# Reading a nanobody interface on the polyisoprenoid-binding protein

Our target is the polyisoprenoid-binding protein from Moraxellaceae.

Target sequence: MLNLNGSKGALTVLSLVAVLATTSASAAPIDSAKSTVSATGKQLGVPVTGQFKKITGDVTFNPAQLAQSTAKVEIDVASYDMGMADYNKNVTGPEWFDAAKFPKASFVSTGIKAAGAGFTVTGKFTLKGRVQNVSFPVSVKTEGANQVFDGVLQVKRTAFGVGSGDWADTSVVADDVTIKFHIVAPAKK

Starting nanobody, the first working design: QVQLVESGGGSVQAGGSLRLSCAASGNTRGILVMGWFRQGPGKEREGVASILPATGKTYYTDSVKGRFTISQDNAKNTIYLQMNSLKPEDTAMYFCAGVDFFISDFNDPEEYEYWGRGTQVTVSS

Here is the predicted structure of the unmutated complex.
């Protein structure tokens, strides 16, 4: 508030210090309990789906400043669940995810662009110690105090060495894997 | 449901040969791995040979390499075990097994889902 008094021969100089409030987007931690990441592959043409149960990371999303928006997602590979203990044991083993040696998969965004009603996200996906650049559409919604990110990503499992040895044959286990995600993070901190 | 039926067991003298068959029936299109196991007197069940029907790739336990051959006839949903140069130590109940998922240890009976009733092989000295 600026007050100026100029009465009766006295001048008081008030210095106005303008504090320019710069707002920057803060990283918001992913809510693991409300988030899902599933993968669907095919064996001899039959779909097989599993779900990663432990997802962590941070999202900074500002649709007005996409260049400053980022996403980092980590997945505990040993949390993969196909609904059958023997299947979970095999898919986390050395020929597949090799969770003992590579306990985390990750995605780190390198770019986010507006694309119609949603966004295209580009970044680096690391799985089983190998890195692939990926680009995929994402829809974003606000639900109460949360931002919700939904999308579908397709990858080639052999690009990560997932399913090695006899399982590298893509005529038996298809190379294409569909990853579906639903990521929940608090809106702005 | 998958049903596995073994046949071809019997008695032979050491050095002889036998051929086992395992016919699979029912919903067999999902089977990724089939194999032969055996259980001798007082012994644990052990892997013998396995095959990936879609690729024809085969595996053998060391004690049978060069003597036993696993093969298939996919038109008949059947696998075979040709057993040559038989030894008394090969005496066992032989079981056919299968599984609808990828596995990591072809010799681990706990990784297989479908089992036949077995066929007896007896090798006399």
């Amino acid at each position: 508030m600026l007050n100026l008094n100029g009465s009766k021969g006295a001048l008081t100089v008030l210095s106005l210090v303008a504090v320019l409030a710069t707002t920057s987007a803060s990283a918001a931690p992913i809510d693991s309990a409300k988030s899902t990441v599933s993968a669907t592959g095919k064996q001899l043409g039959v779909p097989v789906t599993g779900q990663f149960k432990k997802i962590t990371g941070d999202v900074t999303f500002n649709p007005a400043q996409l260049a400053q928006s980022t996403a980092k997602v980590e997945i505990d590979v040993a949390s993969y669940d196909m609904g059958m203990a023997d299947y979970n044991k095999n898919v986390t083993g050395p020929e597949w995810f090799d969770a003992a040696k590579f306990p985390k998969a990750s995605f780190v965004s390198t770019g986010i662009k507006a694309a119609g009603a949603g966004f295209t996200v580009t970044g680096k996906f690391t799985l089983k110690g190998r890195v692939q650049n990926v680009s995929f559409p994402v829809s974003v919604k606000t639900e109460g105090a949360n931002q919700v990110f939904d999308g579908v990503l397709q990858v080639k499992r052999t690009a990560f060495g997932v399913g090695s040895g006899d399982w590298a044959d893509t005529s038996v286990v298809a190379d294409d894997v569909t990853i579906k995600f639903h990521i929940v993070a608090p809106a702005k901190k | 449901q998958v049903q596995l039926v073994e046949s071809g067991g019997g008695s032979v003298q050491a050095g002889g040969s036998l051929r086992l068959s395992c016919a699979a029936s029912g919903n067999t299109r999902g089977i990724l791995v089939m194999g032969w196991f055996r259980q001798g007197p007082g012994k644990e069940r052990e892997g013998v040979a396995s095959i990936l029907p879609a690729t024809g790739k085969t595996y053998y336990t060391d004690s049978v390499k060069g003597r036993f051959t696993i093969s298939q006839d996919n038109a008949k949903n059947t696998i075979y075990l040709q057993m040559n140069s038989l030894k008394p130590e090969d005496t066992a109940m032989y079981f056919c097994a299968g599984v609808d998922f990828f596995i990591s240890d072809f010799n681990d009976p706990e990784e297989y889902e479908y089992w036949g009733r077995g066929t007896q092989v007896t090798v006399s000295s």

Every structure here was modelled and every verdict rests on computed predictions, so nothing you are about to hear is a measured affinity.

## The CDR3 loop against Q43, Y87 and N90

The first design carried F101K + I103V + S104R + F106Y, all in CDR3. Here the four mutations together were predicted to lower binding by a large margin. In the starting binder, F101 packed against the target's Q43, M82 and Y87, F106 lay on the target's W167, and I103 made a backbone hydrogen bond to W167. S104 had only slight contact with N90 and E95. With the mutations in, the model no longer gave a pose we could trust, so the new side chains can't be read one by one. A plausible reason is that lysine put a charge where a greasy aromatic ring had been, but four changes came at once and the blame can't be divided. The working design remained the starting one.

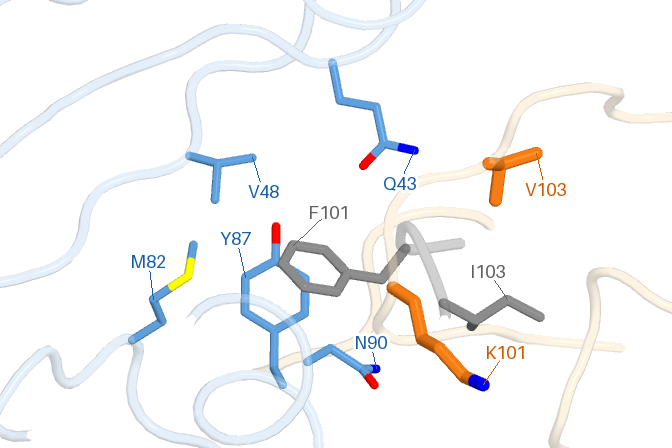
Close-up of F101K and I103V near target residues Q43, M82, Y87 and N90, with the old side chains gray, the new ones orange and the target's residues blue. Here and below, any dashes link polar atoms that lie close in one sampled model; a bond that most other predictions lack is treated as absent in the text.

Next came a single mutation, E111Q, further along CDR3. It was predicted to render the binder neither more nor less potent at binding the target. E111 had made a hydrogen bond to the target's N90, while Q111 only grazed that residue. Glutamine is close to glutamate in size but has no charge, and the result suggests that neither the charge nor this one hydrogen bond counted for much. The mutation was not carried forward.

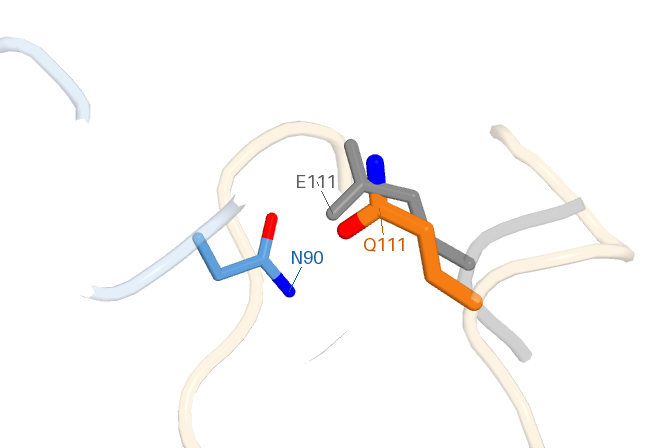
Close-up of E111Q beside the target's N90.

## CDR1 and CDR2 alongside CDR3

The third design spread its changes over all three loops: V33A in CDR1, L52I + A54R in CDR2 and F102G in CDR3. In the predictions this set likely disfavored complex formation, and strongly. Before the change, V33 packed on the target's W167, L52 covered D166 and W167, and A54 made light contact with L44 and V172. F102 did the most: it packed on N90, V91, W96 and W167 and made a backbone hydrogen bond to N90. Afterwards the model offered no dependable placement for any of the four. Glycine has no side chain to cover those tryptophans, which may be part of the story, though the set doesn't isolate it. The working design stood unchanged.

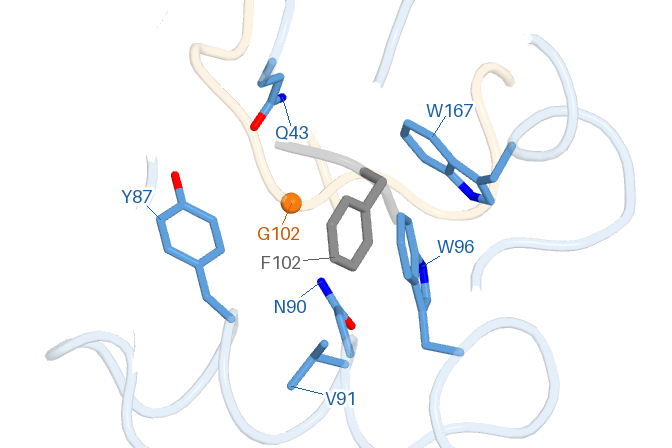
Close-up of F102G near target residues N90, V91, W96 and W167.

Then R29L in CDR1 was paired with F101L in CDR3. Here R29L + F101L was predicted to lower binding, plainly but less drastically than the sets before it. R29 had only brushed the target's L44, and L29 brushed L44 and V46. L101 still packed on M82 and Y87 but gave up Q43. Elsewhere L32 gained contact with W167, and D100 gained a hydrogen bond to Y87, yet these did not make up the difference. Leucine is greasy like phenylalanine but has no aromatic ring, and that may have cost contact here. The pair was dropped.

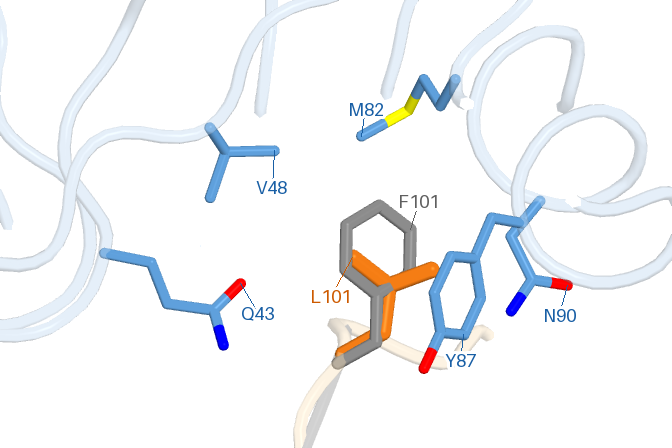
Close-up of F101L near target residues Q43, M82, Y87 and N90.

F101L returned in the fifth design, this time with L32R + V33T in CDR1 and I103A in CDR3. The combination was predicted to render the binder far less potent at binding the target. In the working design L32 packed on the target's Q43 and L44, V33 on W167, and F101 on Q43, M82 and Y87, while I103 held its backbone hydrogen bond to W167. None of these contacts could be followed into the new model, whose pose was too uncertain to read. Arginine would bring charge and bulk to a spot where leucine had made nonpolar contact, a likely handicap, but the other three changes can't be cleared. The starting binder was still the one to beat.

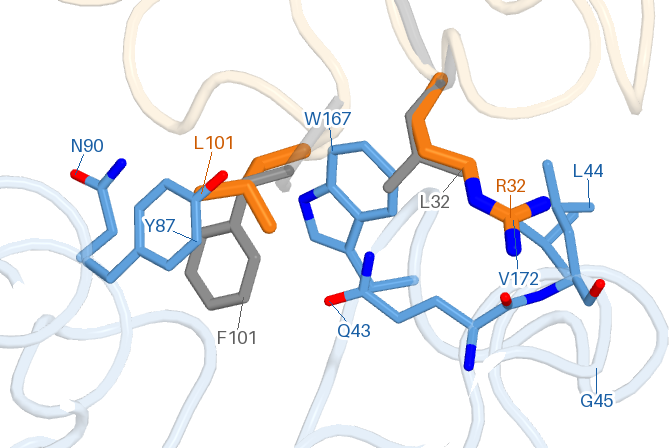
Close-up of F101L and L32R, laid onto the earlier design's pose, near target residues Q43, L44, Y87 and N90.

Position 32 came up again in L32W + E111S. By prediction this pair likely disfavored complex formation, again by a large margin. L32 had sat on Q43 and L44, and E111 had held its hydrogen bond to N90; the modelled pose for the pair was not reliable enough to show what replaced them. Tryptophan is nonpolar enough for the site but much larger than leucine, so crowding is one possible explanation. Serine at 111 is a second, untested on its own. Neither mutation was kept.

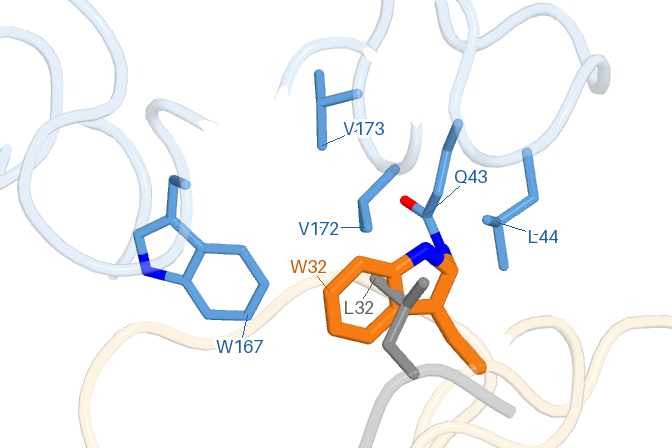
Close-up of L32W near target residues Q43, L44, W167 and V172.

## Position 102 and the tryptophans W96 and W167

The seventh design changed one residue, F102P, in the middle of CDR3. Here F102P was predicted to raise binding, a plain gain. The proline kept the backbone hydrogen bond to the target's N90 and still packed on W96 and W167. It gave up the packing on N90 and V91 and picked up Q43. Around it, L32 now reached W167, A54 packed on L44, and D100 formed a hydrogen bond to Y87. Proline is smaller than phenylalanine but still nonpolar, and its stiffness may have helped the loop hold its shape. F102P became part of the working design.

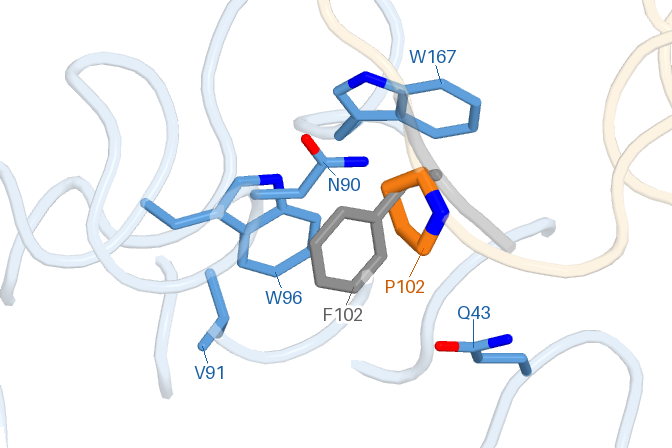
Close-up of F102P near target residues Q43, N90, W96 and W167.

On this new background E111Q was tried once more. It was predicted to render the binder neither more nor less potent at binding the target. This time E111 had little contact with N90 to begin with, and Q111 had just as little, so there was not much to lose. A54 did slip off L44, without any visible effect on the prediction. The working design kept its glutamate.

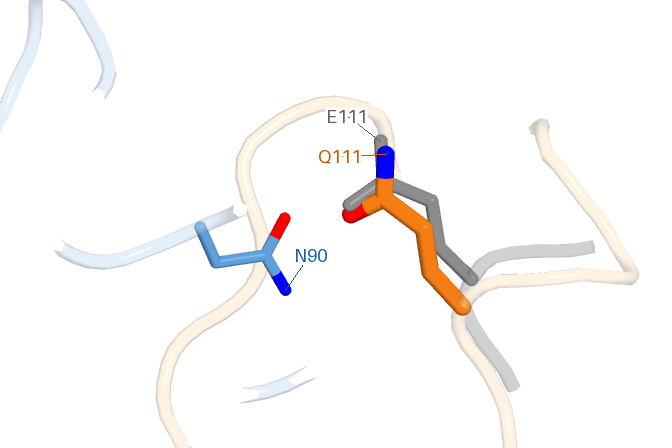
Close-up of E111Q beside the target's N90, in the design carrying P102.

The next design combined two CDR3 mutations, F101Y + F106L. The pair likely disfavored complex formation, with a large predicted drop. Y101 kept Y87 and N90 and even added D86, so the contacts at that position looked healthy. F106 had packed on D166 and W167, whereas L106 scarcely met D166 and lost the tryptophan. A54 also let go of L44. The loss of an aromatic ring over W167 is a reasonable suspect, but tyrosine's added hydroxyl was never tested apart from it. Both phenylalanines stayed.

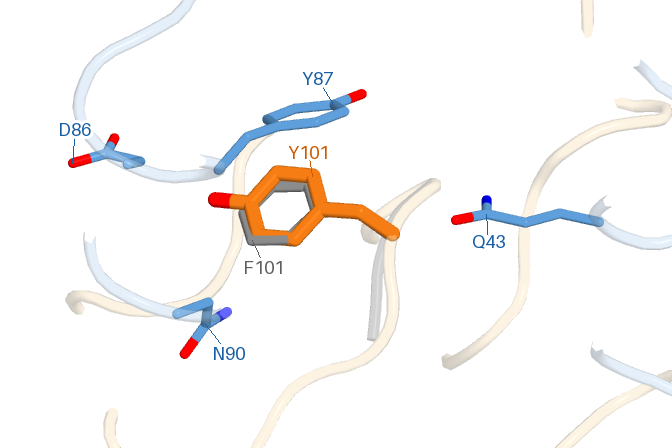
Close-up of F101Y near target residues Q43, D86, Y87 and N90.

R29S + D100I followed, one mutation in CDR1 and one in CDR3. Here the pair was predicted to keep binding steady. R29 had packed on the target's V46, and S29 touched L44 and V46 only lightly. D100 had made two hydrogen bonds, one from its backbone to Q43 and one to Y87. I100 kept the backbone bond and packed on Y87 instead. A nonpolar contact seems to have stood in for a polar one at about equal value. The working design was left as it was.

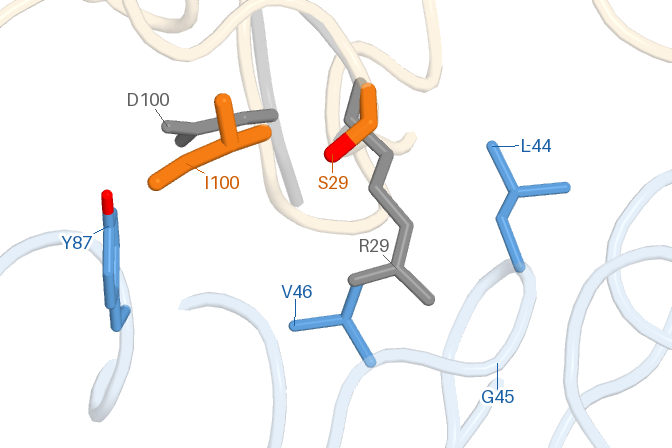
Close-up of R29S and D100I near target residues L44, V46 and Y87.

## The edge formed by L44, S171 and V172

The eleventh design paired A54K in CDR2 with I103V in CDR3. It was predicted to render the binder more potent at binding the target, by a plain step. A54 had touched only L44, while K54 packed on L44, S171 and V172. V103 kept the backbone hydrogen bond to W167. L32 also reached V172, K57 packed on D166 and F101 regained Q43; in exchange, D100 lost its hydrogen bond to Y87 and F106 came off D166. Lysine's long chain could cover more of this edge than alanine could, which probably helped, though the share owed to I103V is unknown. Both mutations were carried forward.

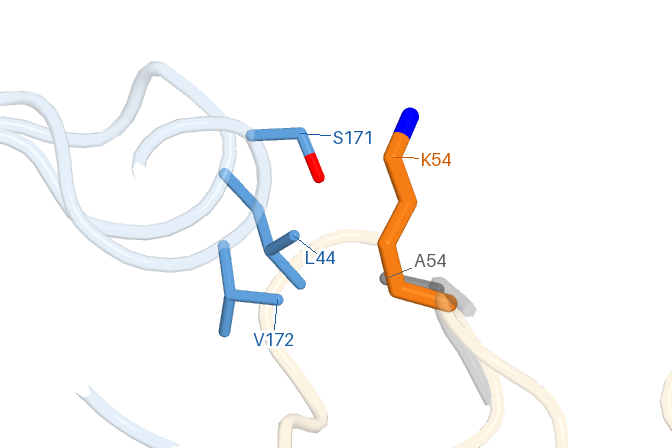
Close-up of A54K near target residues L44, S171 and V172.

Then L32Q was tested alone in CDR1. The mutation likely disfavored complex formation, and the predicted loss was large. L32 had been packing on Q43, L44 and V172; with glutamine there, no trustworthy pose emerged. Glutamine is similar in size to leucine but polar, so a lost nonpolar contact is the simplest inference. Leucine stayed at 32.

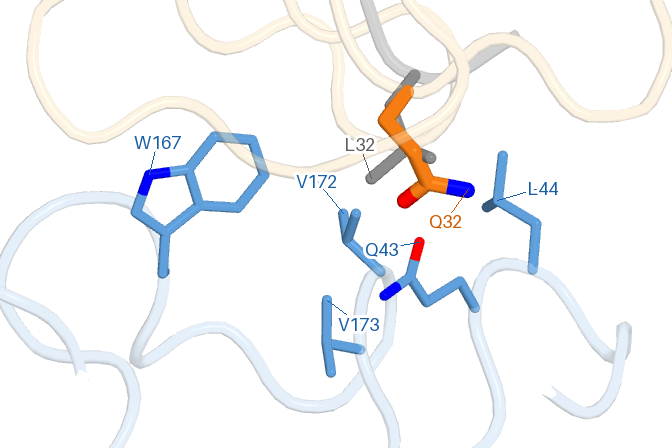
Close-up of L32Q near target residues Q43, L44, W167 and V172.

F101L was also tested by itself, on the current working design. Here F101L was predicted to lower binding by a large margin. F101 had packed on Q43, M82, Y87 and N90, but L101 met only M84 and Y87. L32 came off V172, and E113 lost both its hydrogen bond to Y87 and its packing there. P102 gained contact with Y87, which was not enough. With no other mutation to share the blame, the missing aromatic ring is the likeliest cause. F101 remained.

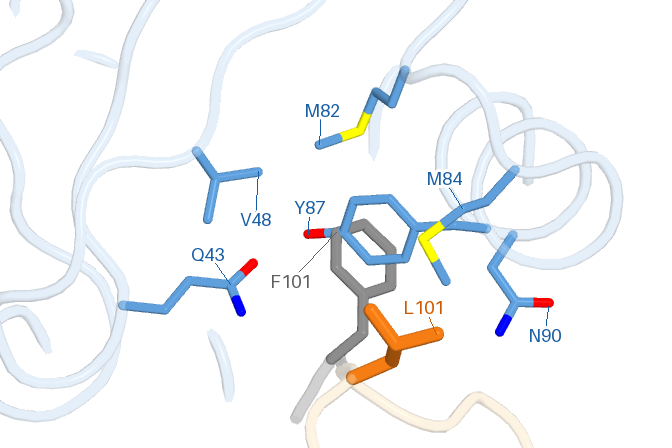
Close-up of F101L near target residues Q43, M82, M84, Y87 and N90.

## CDR2 and CDR3 together around W167

The next design made four changes: L52M in CDR2 and V103P + E111Q + E113D in CDR3. Together they were predicted to render the binder more potent at binding the target, another plain step. M52 held D166 and W167 and added V172. P103 packed on W167, although the backbone hydrogen bond from that position was gone. Q111 and D113 kept the hydrogen bonds to N90 and Y87, and D100 regained its own to Y87. On the debit side, L32 left V172, F101 left Q43, and Y59 no longer packed on D166. Methionine's longer, flexible chain may explain its wider reach, but the gain belongs to the set. All four mutations entered the working design.

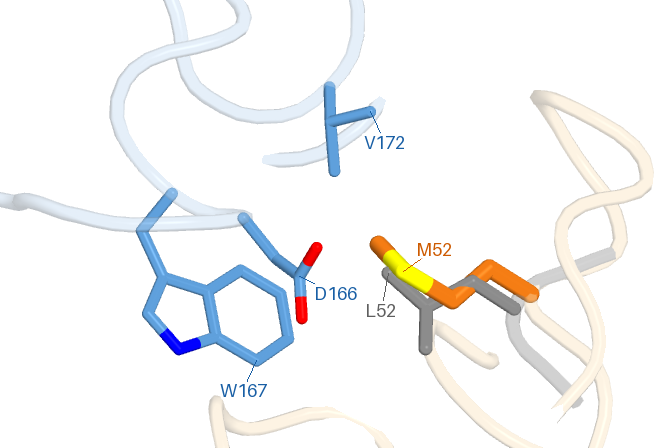
Close-up of L52M near target residues D166, W167 and V172.

After that came T55Y in CDR2 with P102S + S104L + E110Y in CDR3. This set likely disfavored complex formation, with a large predicted loss. P102 had packed on W96 and W167 and made its backbone hydrogen bond to N90. T55, S104 and E110 had each made only marginal contact, with D169 and V172, with N90, and with D86 respectively. The new pose could not be relied on, so the contacts leave the cause open. Serine's small polar side chain would suit the tryptophans less well than proline, but two bulky tyrosines and a leucine arrived with it. The set was discarded.

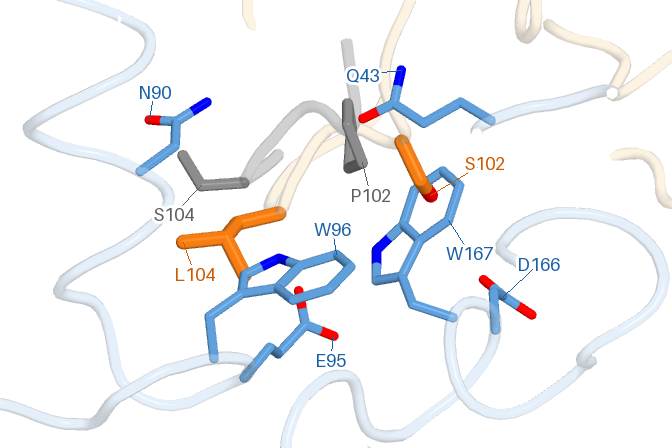
Close-up of P102S and S104L, laid onto the earlier design's pose, near target residues N90, E95, W96 and W167.

That left the design with L52M + A54K + F102P + I103P + E111Q + E113D as the best overall, predicted to bind far better than the starting nanobody.

Final sequence: QVQLVESGGGSVQAGGSLRLSCAASGNTRGILVMGWFRQGPGKEREGVASIMPKTGKTYYTDSVKGRFTISQDNAKNTIYLQMNSLKPEDTAMYFCAGVDFPPSDFNDPEQYDYWGRGTQVTVSS

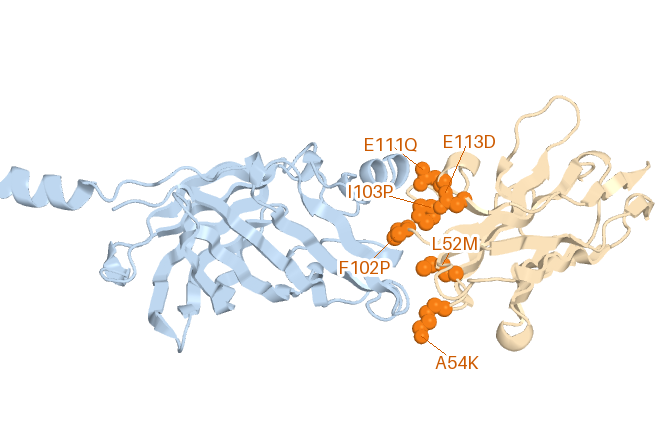
The whole final complex, with the target pale blue, the binder pale orange and the side chains that differ from the start shown as orange spheres.

## What this target wants from a binder

The predictions favor a nonpolar core with polar contacts around it. Position 101 wants phenylalanine, against the target's M82 and Y87: leucine alone was costly, while lysine and tyrosine appeared only in losing sets. Position 32 wants leucine, against Q43 and L44. Glutamine failed there by itself, and arginine and tryptophan failed in company.

Facing W96 and W167, proline at 102 is the best-supported choice, since it gained on its own. Glycine and serine there came only in losing combinations. Proline at 103 and methionine at 52 arrived in a winning set, so their separate worth is unproven. F106 is best left alone for now, as both of its replacements were tested only in groups that lost.

At the edge formed by L44, S171 and V172, a long lysine at 54 looks useful, though it came with a second mutation. Nearby, K57 pairs its positive charge with the target's D166, and Y59 adds a hydrogen bond to the same residue; neither was ever varied.

Positions 100 and 111 look forgiving: isoleucine at 100 was neutral alongside R29S, and glutamine at 111 was neutral alone on two backgrounds. Aspartate at 113 kept the hydrogen bond to Y87 within a winning set. The main thing to avoid, on these predictions, is trading the nonpolar side chains at 32 and 101 for polar or poorly fitting ones.